User: The target is the ribosomal processing cysteine protease Prp from Oscillospiraceae.

Target sequence: MIQCRFLVDSENACCVGIEFSGHAGGEKGTDIVCAAVSSAVYLTANAVTDVLFVKADITAEDGYLRLQIPVADEPKCRPFFRALEVHIQNLREEYPKSINMSNKEV

Starting nanobody, numbered sequentially: EVQLVESGGGLVQTGDSLRLSCAASGSNFELFLMAWFRQAPGKQRELVARVLNDGDKKYADFAKVRFTISRDTAKQTVYLQMSSLRPEDTAVYYCAVLELTTMYWGQGTQVTVSS

Co-folded model of the target and the binder:
């Protein structure tokens, strides 16, 4: 199962990042879901770093990505985090056994 | 879209108690976090307390002894019980809730503590 977590700073009342982990499994059809989620996550990360020029804290490994932004940069990142949420929710409606969406406090 | 209705504010005397409440409606996902913030004149908005969907609570230092946050999951309502109120607690109190990437804010309720 793919875990898509949105990172929350409760002191400043905002979403400050994303954490993607896991794999849809090795079965046919699930590789497409993993690829779709990974592509959307990397699009979002690239937009934050390479389009918005935000100095984000990024950790990337096999089957894992975590991106956290400075709170001051949240307003310009917010549309991209929201766009990712909408996209992943649409995928989750088609593949509910493969994707989980949640929050994590940082 | 989540909408918030705050109530319970008002004018009280030093030493009094107040209970603030905030009802949330229109959510499509579990509300991960429900919180109270306050903003006094000339100051920045600050966290008072927050409670997570698993019941975990966190308080600002000034609130730890005198204030209690709670939530009623069935009513999607968050409460702030304020005791032993002081003039420095005078502020607009804001309810906030989180649904995935979005924090929703109430319009605020005034609490005024006279000496």
């Amino acid at each position: 199962m793919i875990q898509c977590r949105f990172l929350v700073d409760s002191e400043n009342a905002c979403c400050v990042g994303i954490e993607f982990s896991g794999h849809a499994g090795g079965e046919k059809g699930t590789d497409i879901v993993c690829a779709a989620v990974s592509s959307a996550v990397y699009l979002t990360a690239n937009a934050v770093t390479d389009v918005l020029f935000v100095k984000a804290d990024i950790t990337a490994e096999d089957g894992y990505l975590r991106l956290q932004i400075p709170v001051a940069d949240e307003p310009k990142c917010r549309p991209f985090f929201r766009a990712l949420e909408v996209h992943i929710q649409n995928l989750r409606e088609e593949y509910p056994k493969s994707i989980n969406m949640s929050n994590k406090e940082v | 879209e989540v909408q918030l209705v705050e109530s319970g504010g008002g004018l009280v005397q030093t030493g009094d108690s107040l209970r603030l409440s905030c009802a949330a409606s229109g959510s499509n996902f579990e509300l991960f976090l429900m919180a109270w913030f306050r903003q006094a004149p000339g100051k920045q908005r600050e966290l008072v307390a927050r409670v997570l969907n698993d019941g975990d609570k966190k308080y600002a230092d000034f609130a730890k002894v005198r204030f209690t946050i709670s939530r009623d999951t069935a009513k999607q309502t968050v409460y702030l019980q304020m005791s032993s109120l002081r003039p420095e607690d005078t502020a607009v109190y804001y309810c906030a809730v989180l649904e995935l990437t979005t924090m929703y804010w109430g319009q605020g309720t005034q609490v005024t503590v006279s000496s």

Advisor: All structures and binding effects here are predictions, not measurements, and may be mistaken.

User: What does p.Leu100Ala + p.Thr101Gln do in the nanobody's CDR3?

Advisor: It is predicted to diminish binding sharply. Ala100 loses leucine's packing against target Phe6, Met101 and Ser102, while Gln101 gives up target Phe81 and a backbone hydrogen bond to Glu85. Either loss could be responsible.

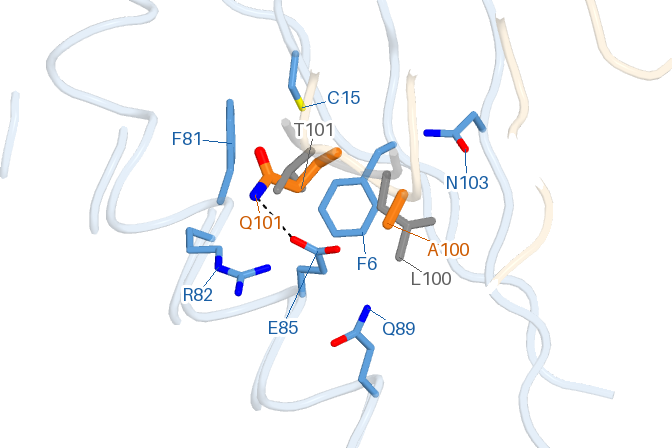
p.Leu100Ala + p.Thr101Gln near target Phe6 and Glu85, with old side chains gray, new ones orange and target residues blue. Here and below, any dashes link polar atoms that lie close in one sampled model; the text follows the consensus of the predictions, so the two can differ.

User: And p.Leu100His alone?

Advisor: It scores level with the starting design, which remains the incumbent. Histidine loses target Ser102 but keeps Phe6, Glu85, Met101 and the backbone hydrogen bond to Asn103, so a flat ring seems an adequate replacement.

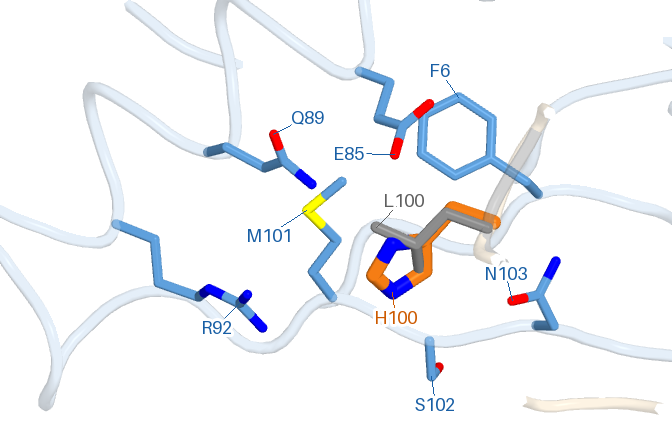
p.Leu100His near target Phe6, Glu85 and Met101.

User: What about p.Leu33Arg in CDR1?

Advisor: This variant scores far below the incumbent. Leucine rests against the target's Ser10 loop; arginine hydrogen-bonds to that backbone and forms a salt bridge with target Glu105. However, binder Leu98 and Trp105 each lose a contact, so the longer side chain may disturb nearby packing.

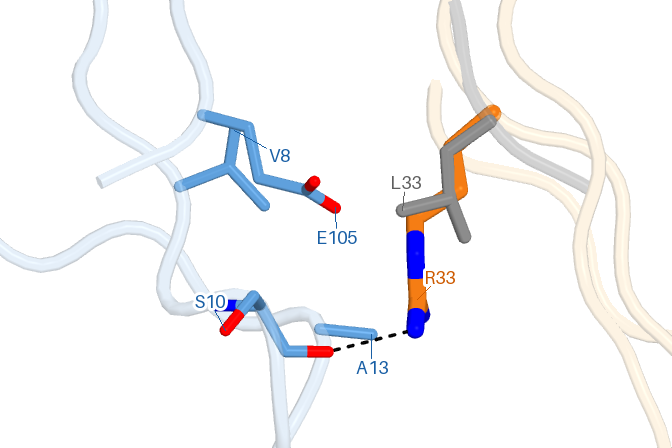
p.Leu33Arg near target Ser10 and Glu105.

User: How does p.Leu100Tyr + p.Thr102Ser fare?

Advisor: It is predicted to boost binding and becomes the incumbent. Tyr100 keeps all of leucine's partners, while Ser102, like threonine, only grazes the target. Binder Phe32, Phe37 and Leu98 pick up target Val8, Glu11 and Cys14, respectively. The fit may be closer overall, but neither change can be credited alone.

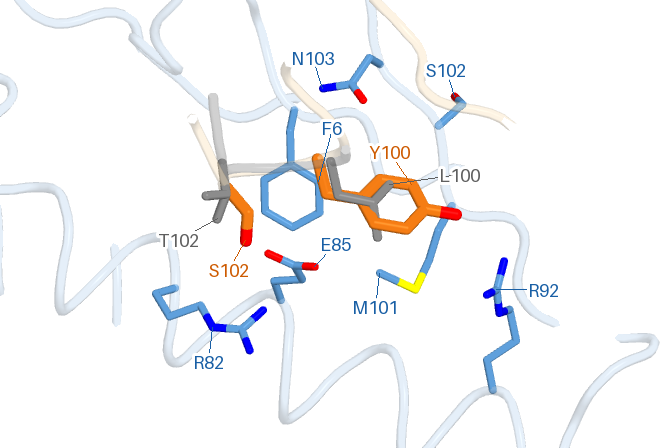
p.Leu100Tyr + p.Thr102Ser near target Phe6, Arg82 and Glu85.

User: From there, p.Phe32Tyr + p.Tyr100Arg?

Advisor: The pair is predicted to be tolerated, without displacing the incumbent. In CDR1, Tyr32 trades some packing for a hydrogen bond to the backbone of target Glu105. Arg100 leaves target Phe6 and hydrogen-bonds to Gln89, but approaches the like-charged Arg92. Gains and losses may cancel.

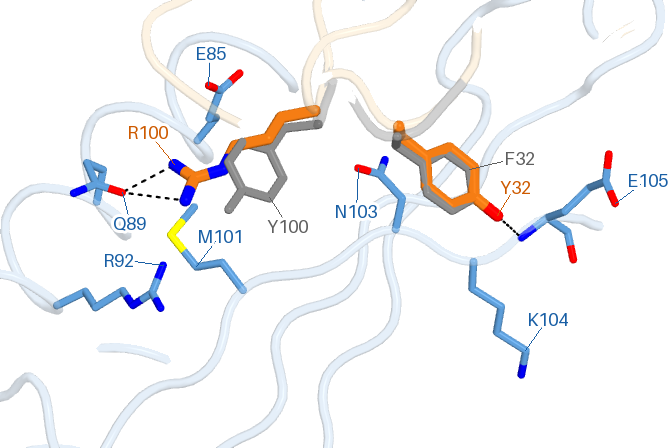
p.Phe32Tyr + p.Tyr100Arg near target Gln89, Arg92 and Glu105.

User: What happens with p.Phe32Gly + p.Leu52Gly?

Advisor: It is markedly inferior by the score. Phe32 lies against target Val8 and the Asn103 to Glu105 strand, and CDR2's Leu52 also meets Glu105. The glycines surrender nearly all of this packing and may loosen both loops.

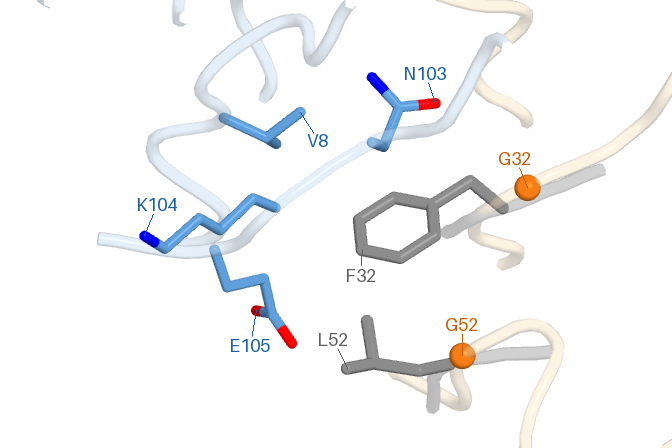
p.Phe32Gly + p.Leu52Gly near target Val8, Asn103 and Glu105.

User: And p.Leu52Val + p.Tyr100Ile?

Advisor: This is predicted to be very damaging. The shorter Val52 hardly reaches target Glu105, and Ile100 loses target Ser102. Both side chains branch close to the backbone, which may fit poorly, though the modest contact losses do not fully explain the drop.

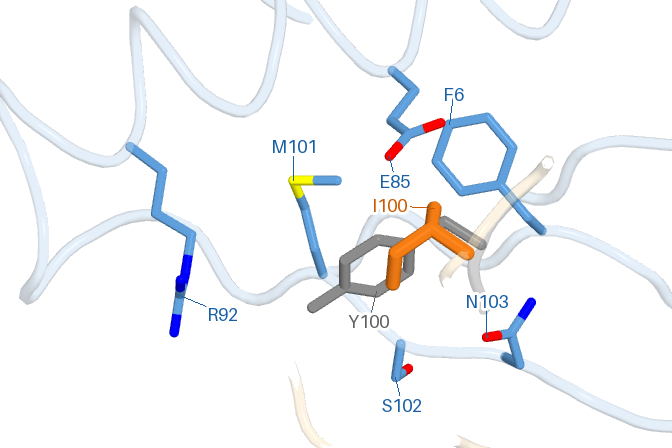
p.Tyr100Ile near target Phe6, Met101 and Ser102.

User: What does p.Thr101Ala do?

Advisor: It scores above the incumbent and takes its place. Alanine gives up threonine's side-chain hydrogen bond to target Glu85 but still nestles against Phe6, Cys15, Phe81 and Arg82. Binder Ser102 now hydrogen-bonds to Glu85 instead. A methyl group appears to suit this largely nonpolar pocket, leaving the polar work to its neighbor.

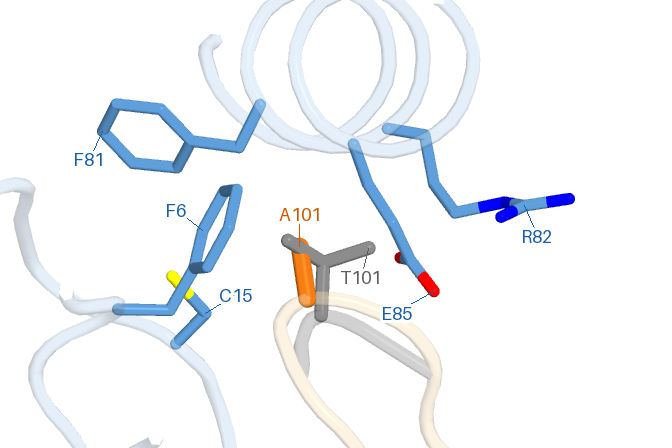
p.Thr101Ala near target Phe6, Cys15, Phe81 and Glu85.

User: How about p.Asn53Val + p.Glu99Leu?

Advisor: The score is essentially unchanged, so neither is kept. Position 53 in CDR2 has no lasting contact before or after, and CDR3's position 99 only brushes target Glu85 and Asn103 with either side chain.

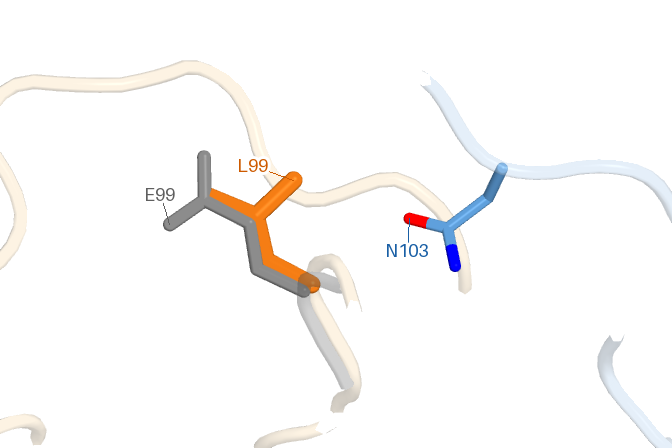
p.Glu99Leu near target Asn103.

User: And p.Leu31Phe + p.Tyr100Trp?

Advisor: This variant ties with the incumbent, which stays. CDR1's position 31 remains out of steady contact. Trp100 replaces the hydrogen bond that tyrosine now makes to target Arg92 with packing against Arg92 and Gln89, suggesting room for a larger ring.

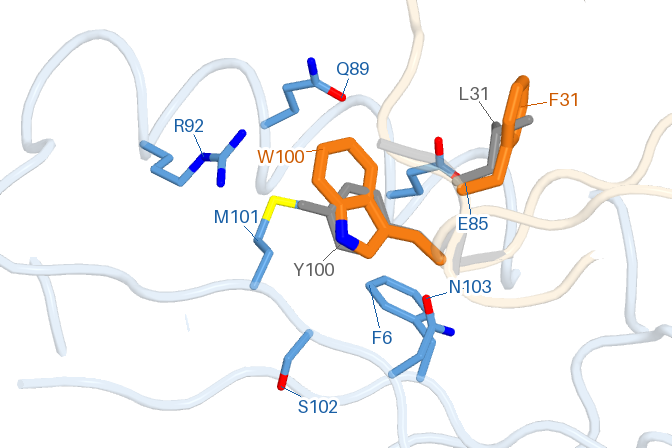
p.Leu31Phe + p.Tyr100Trp, with target Phe6, Gln89 and Arg92.

User: What of p.Leu98Met in CDR3?

Advisor: It is predicted to be neutral and is not carried forward. Methionine keeps leucine's contacts with target Val8 and Cys14 and adds Ala13 and Cys15. Either hydrophobic side chain seems to cover these strands adequately.

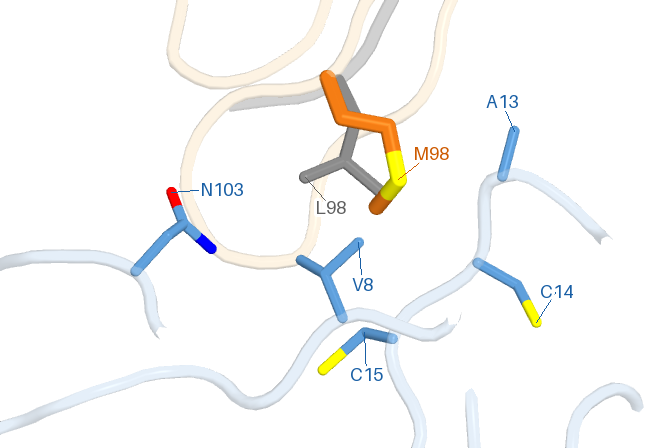
p.Leu98Met near target Val8, Ala13, Cys14 and Cys15.

User: How does p.Leu33Tyr + p.Arg50Lys compare?

Advisor: It scores well below the incumbent, by a wide margin. Both new side chains hydrogen-bond to target Ser10, and Lys50 in CDR2 preserves the salt bridge to Glu105. Yet binder Phe37 loses target Asn12, and binder Met103 shifts. Bulk at position 33 may again be unhelpful, though lysine could share the blame.

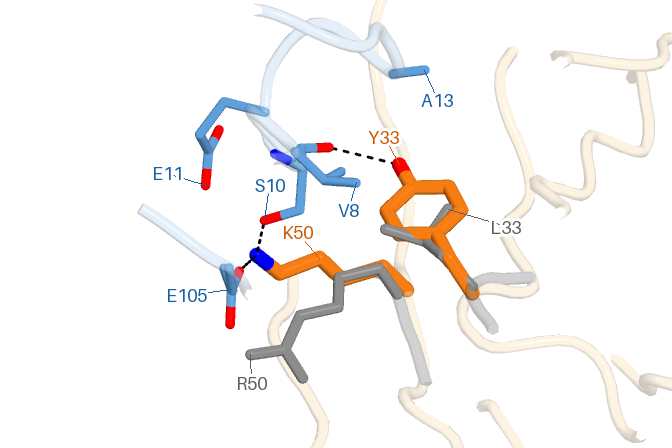
p.Leu33Tyr + p.Arg50Lys near target Ser10 and Glu105.

User: And p.Phe32Tyr + p.Met103Trp?

Advisor: It is predicted to be tolerated, and the incumbent stands. Tyr32 again bonds to the backbone of target Glu105. CDR3's Trp103 leaves target Arg78 and spreads over Val8, Ser10 and Ala13, but binder Leu33 and Phe37 lose contacts with that loop, perhaps offsetting the gain.

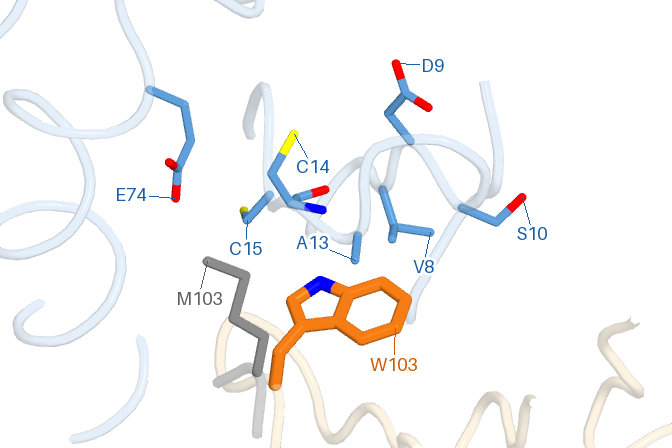
p.Met103Trp near target Val8, Ser10, Ala13 and Cys14.

User: What about p.Leu52Arg + p.Ser102Gln?

Advisor: The pair is inferior by the score. Arg52 turns a faint contact with target Glu105 into a salt bridge, but Gln102 loses both of serine's hydrogen bonds to target Glu85. That loss, along with reduced packing by binder Leu33 and Phe37, may outweigh the new charge pair.

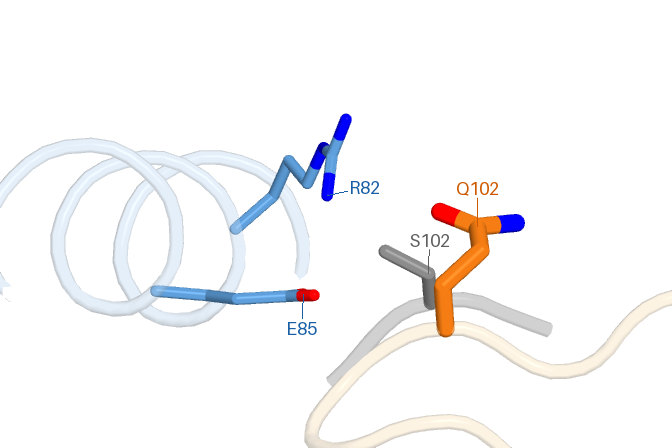
p.Ser102Gln near target Arg82 and Glu85.

User: What does p.Phe29Glu do in CDR1?

Advisor: It scores about the same and is not adopted. Phenylalanine has no stable partner in the incumbent, whereas glutamate forms a salt bridge with target Arg92. Pairing the charges may only just repay the cost of shedding their water.

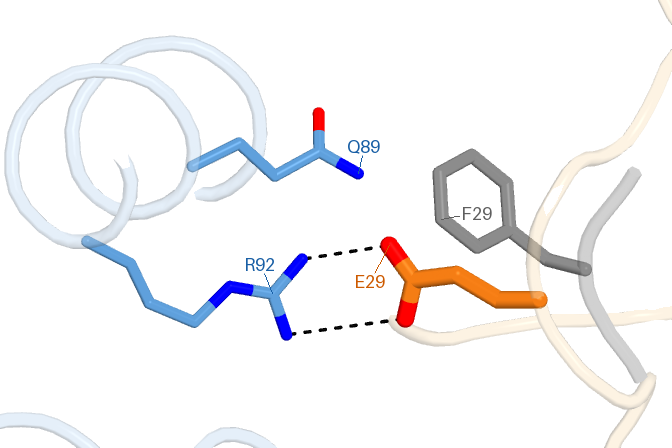
p.Phe29Glu near target Gln89 and Arg92.

User: And p.Tyr100Asn?

Advisor: It is predicted to diminish binding greatly. Asparagine hydrogen-bonds to target Glu85 but no longer reaches Met101, Ser102 or Arg92. Binder Ala101 and Ser102 also lose their backbone hydrogen bonds to Glu85. A large side chain here probably helps seat this whole stretch of CDR3.

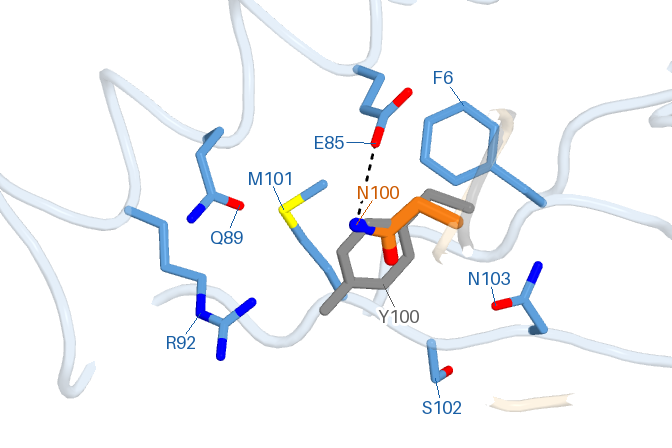
p.Tyr100Asn near target Phe6, Glu85 and Met101.

User: How does p.Glu99Leu + p.Met103Ala fare?

Advisor: It is predicted to be advantageous and becomes the incumbent. Leu99 stays marginal, Ala103 exchanges methionine's packing on target Cys14 and Arg78 for a light touch on Ala13, and binder Phe32 gains target Lys104. Leu99 removes a negative charge near target Glu85, but brought no gain alongside Val53. The contacts do not readily explain the improvement.

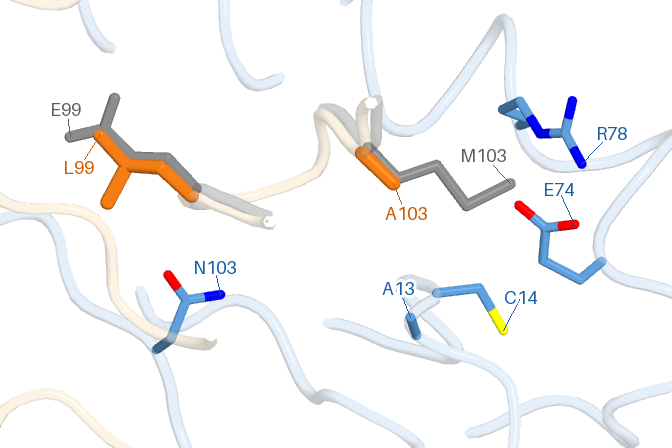
p.Glu99Leu + p.Met103Ala near target Ala13, Cys14 and Asn103.

User: And p.Leu33Phe + p.Tyr100Gln?

Advisor: This variant scores below the incumbent. Phe33 adds target Ala13, while binder Arg50 loses target Ser10. Gln100 gives up packing on target Ser102 and the hydrogen bond to Arg92. Added bulk at 33, the missing ring at 100, or both could be the cause.

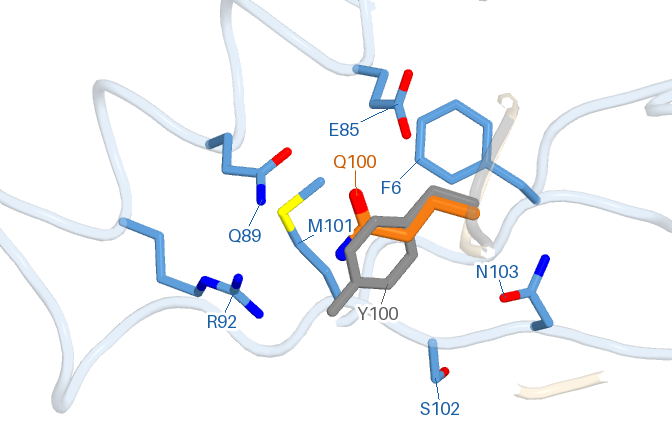
p.Tyr100Gln near target Phe6, Arg92 and Ser102.

User: Which design comes out best?

Advisor: The one carrying p.Glu99Leu + p.Leu100Tyr + p.Thr101Ala + p.Thr102Ser + p.Met103Ala, all in CDR3. It scores far above the start, and its interface is predicted with confidence.

Final sequence: EVQLVESGGGLVQTGDSLRLSCAASGSNFELFLMAWFRQAPGKQRELVARVLNDGDKKYADFAKVRFTISRDTAKQTVYLQMSSLRPEDTAVYYCAVLLYASAYWGQGTQVTVSS

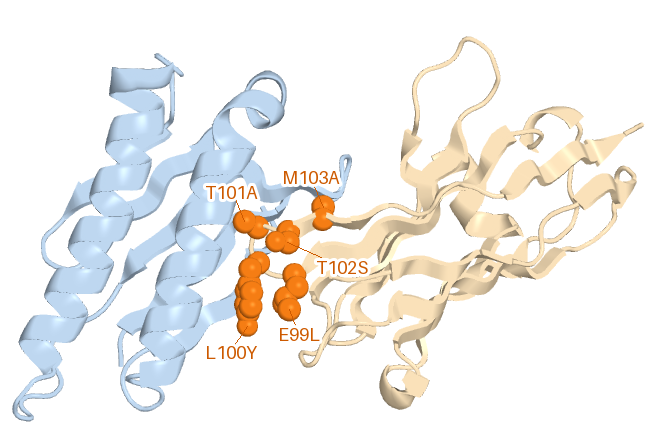
The whole final complex, with the target pale blue, the binder pale orange and side chains that differ from the start as orange spheres.

User: What does this target want from a binder?

Advisor: The predictions favor a CDR3 seated between the target's strands and its Glu85 helix. Binder position 100 does best with a large side chain, such as tyrosine or tryptophan, covering target Phe6 and Met101 while its backbone bonds to Asn103. Position 101 favors a small nonpolar residue against target Cys15 and Phe81, with serine at 102 bonding to Glu85. Leucine or methionine suits 98, and 103 needs no bulk.

Around that core, the predictions favor keeping an aromatic residue at binder position 32 and leucines at 33 and 52. Binder Arg50 and Lys58 pair with target Glu105 and Glu11, and framework Phe37, Leu47 and Trp105 cover the target's Glu11 to Ala13 stretch.

They argue against asparagine at 100 and arginine at 33. Other bulky residues at 33, shortened ones at 32, 52 or 100, and glutamine at 100, 101 or 102 also look risky, though these appear only in paired changes. An extra salt bridge is no assurance of stronger predicted binding.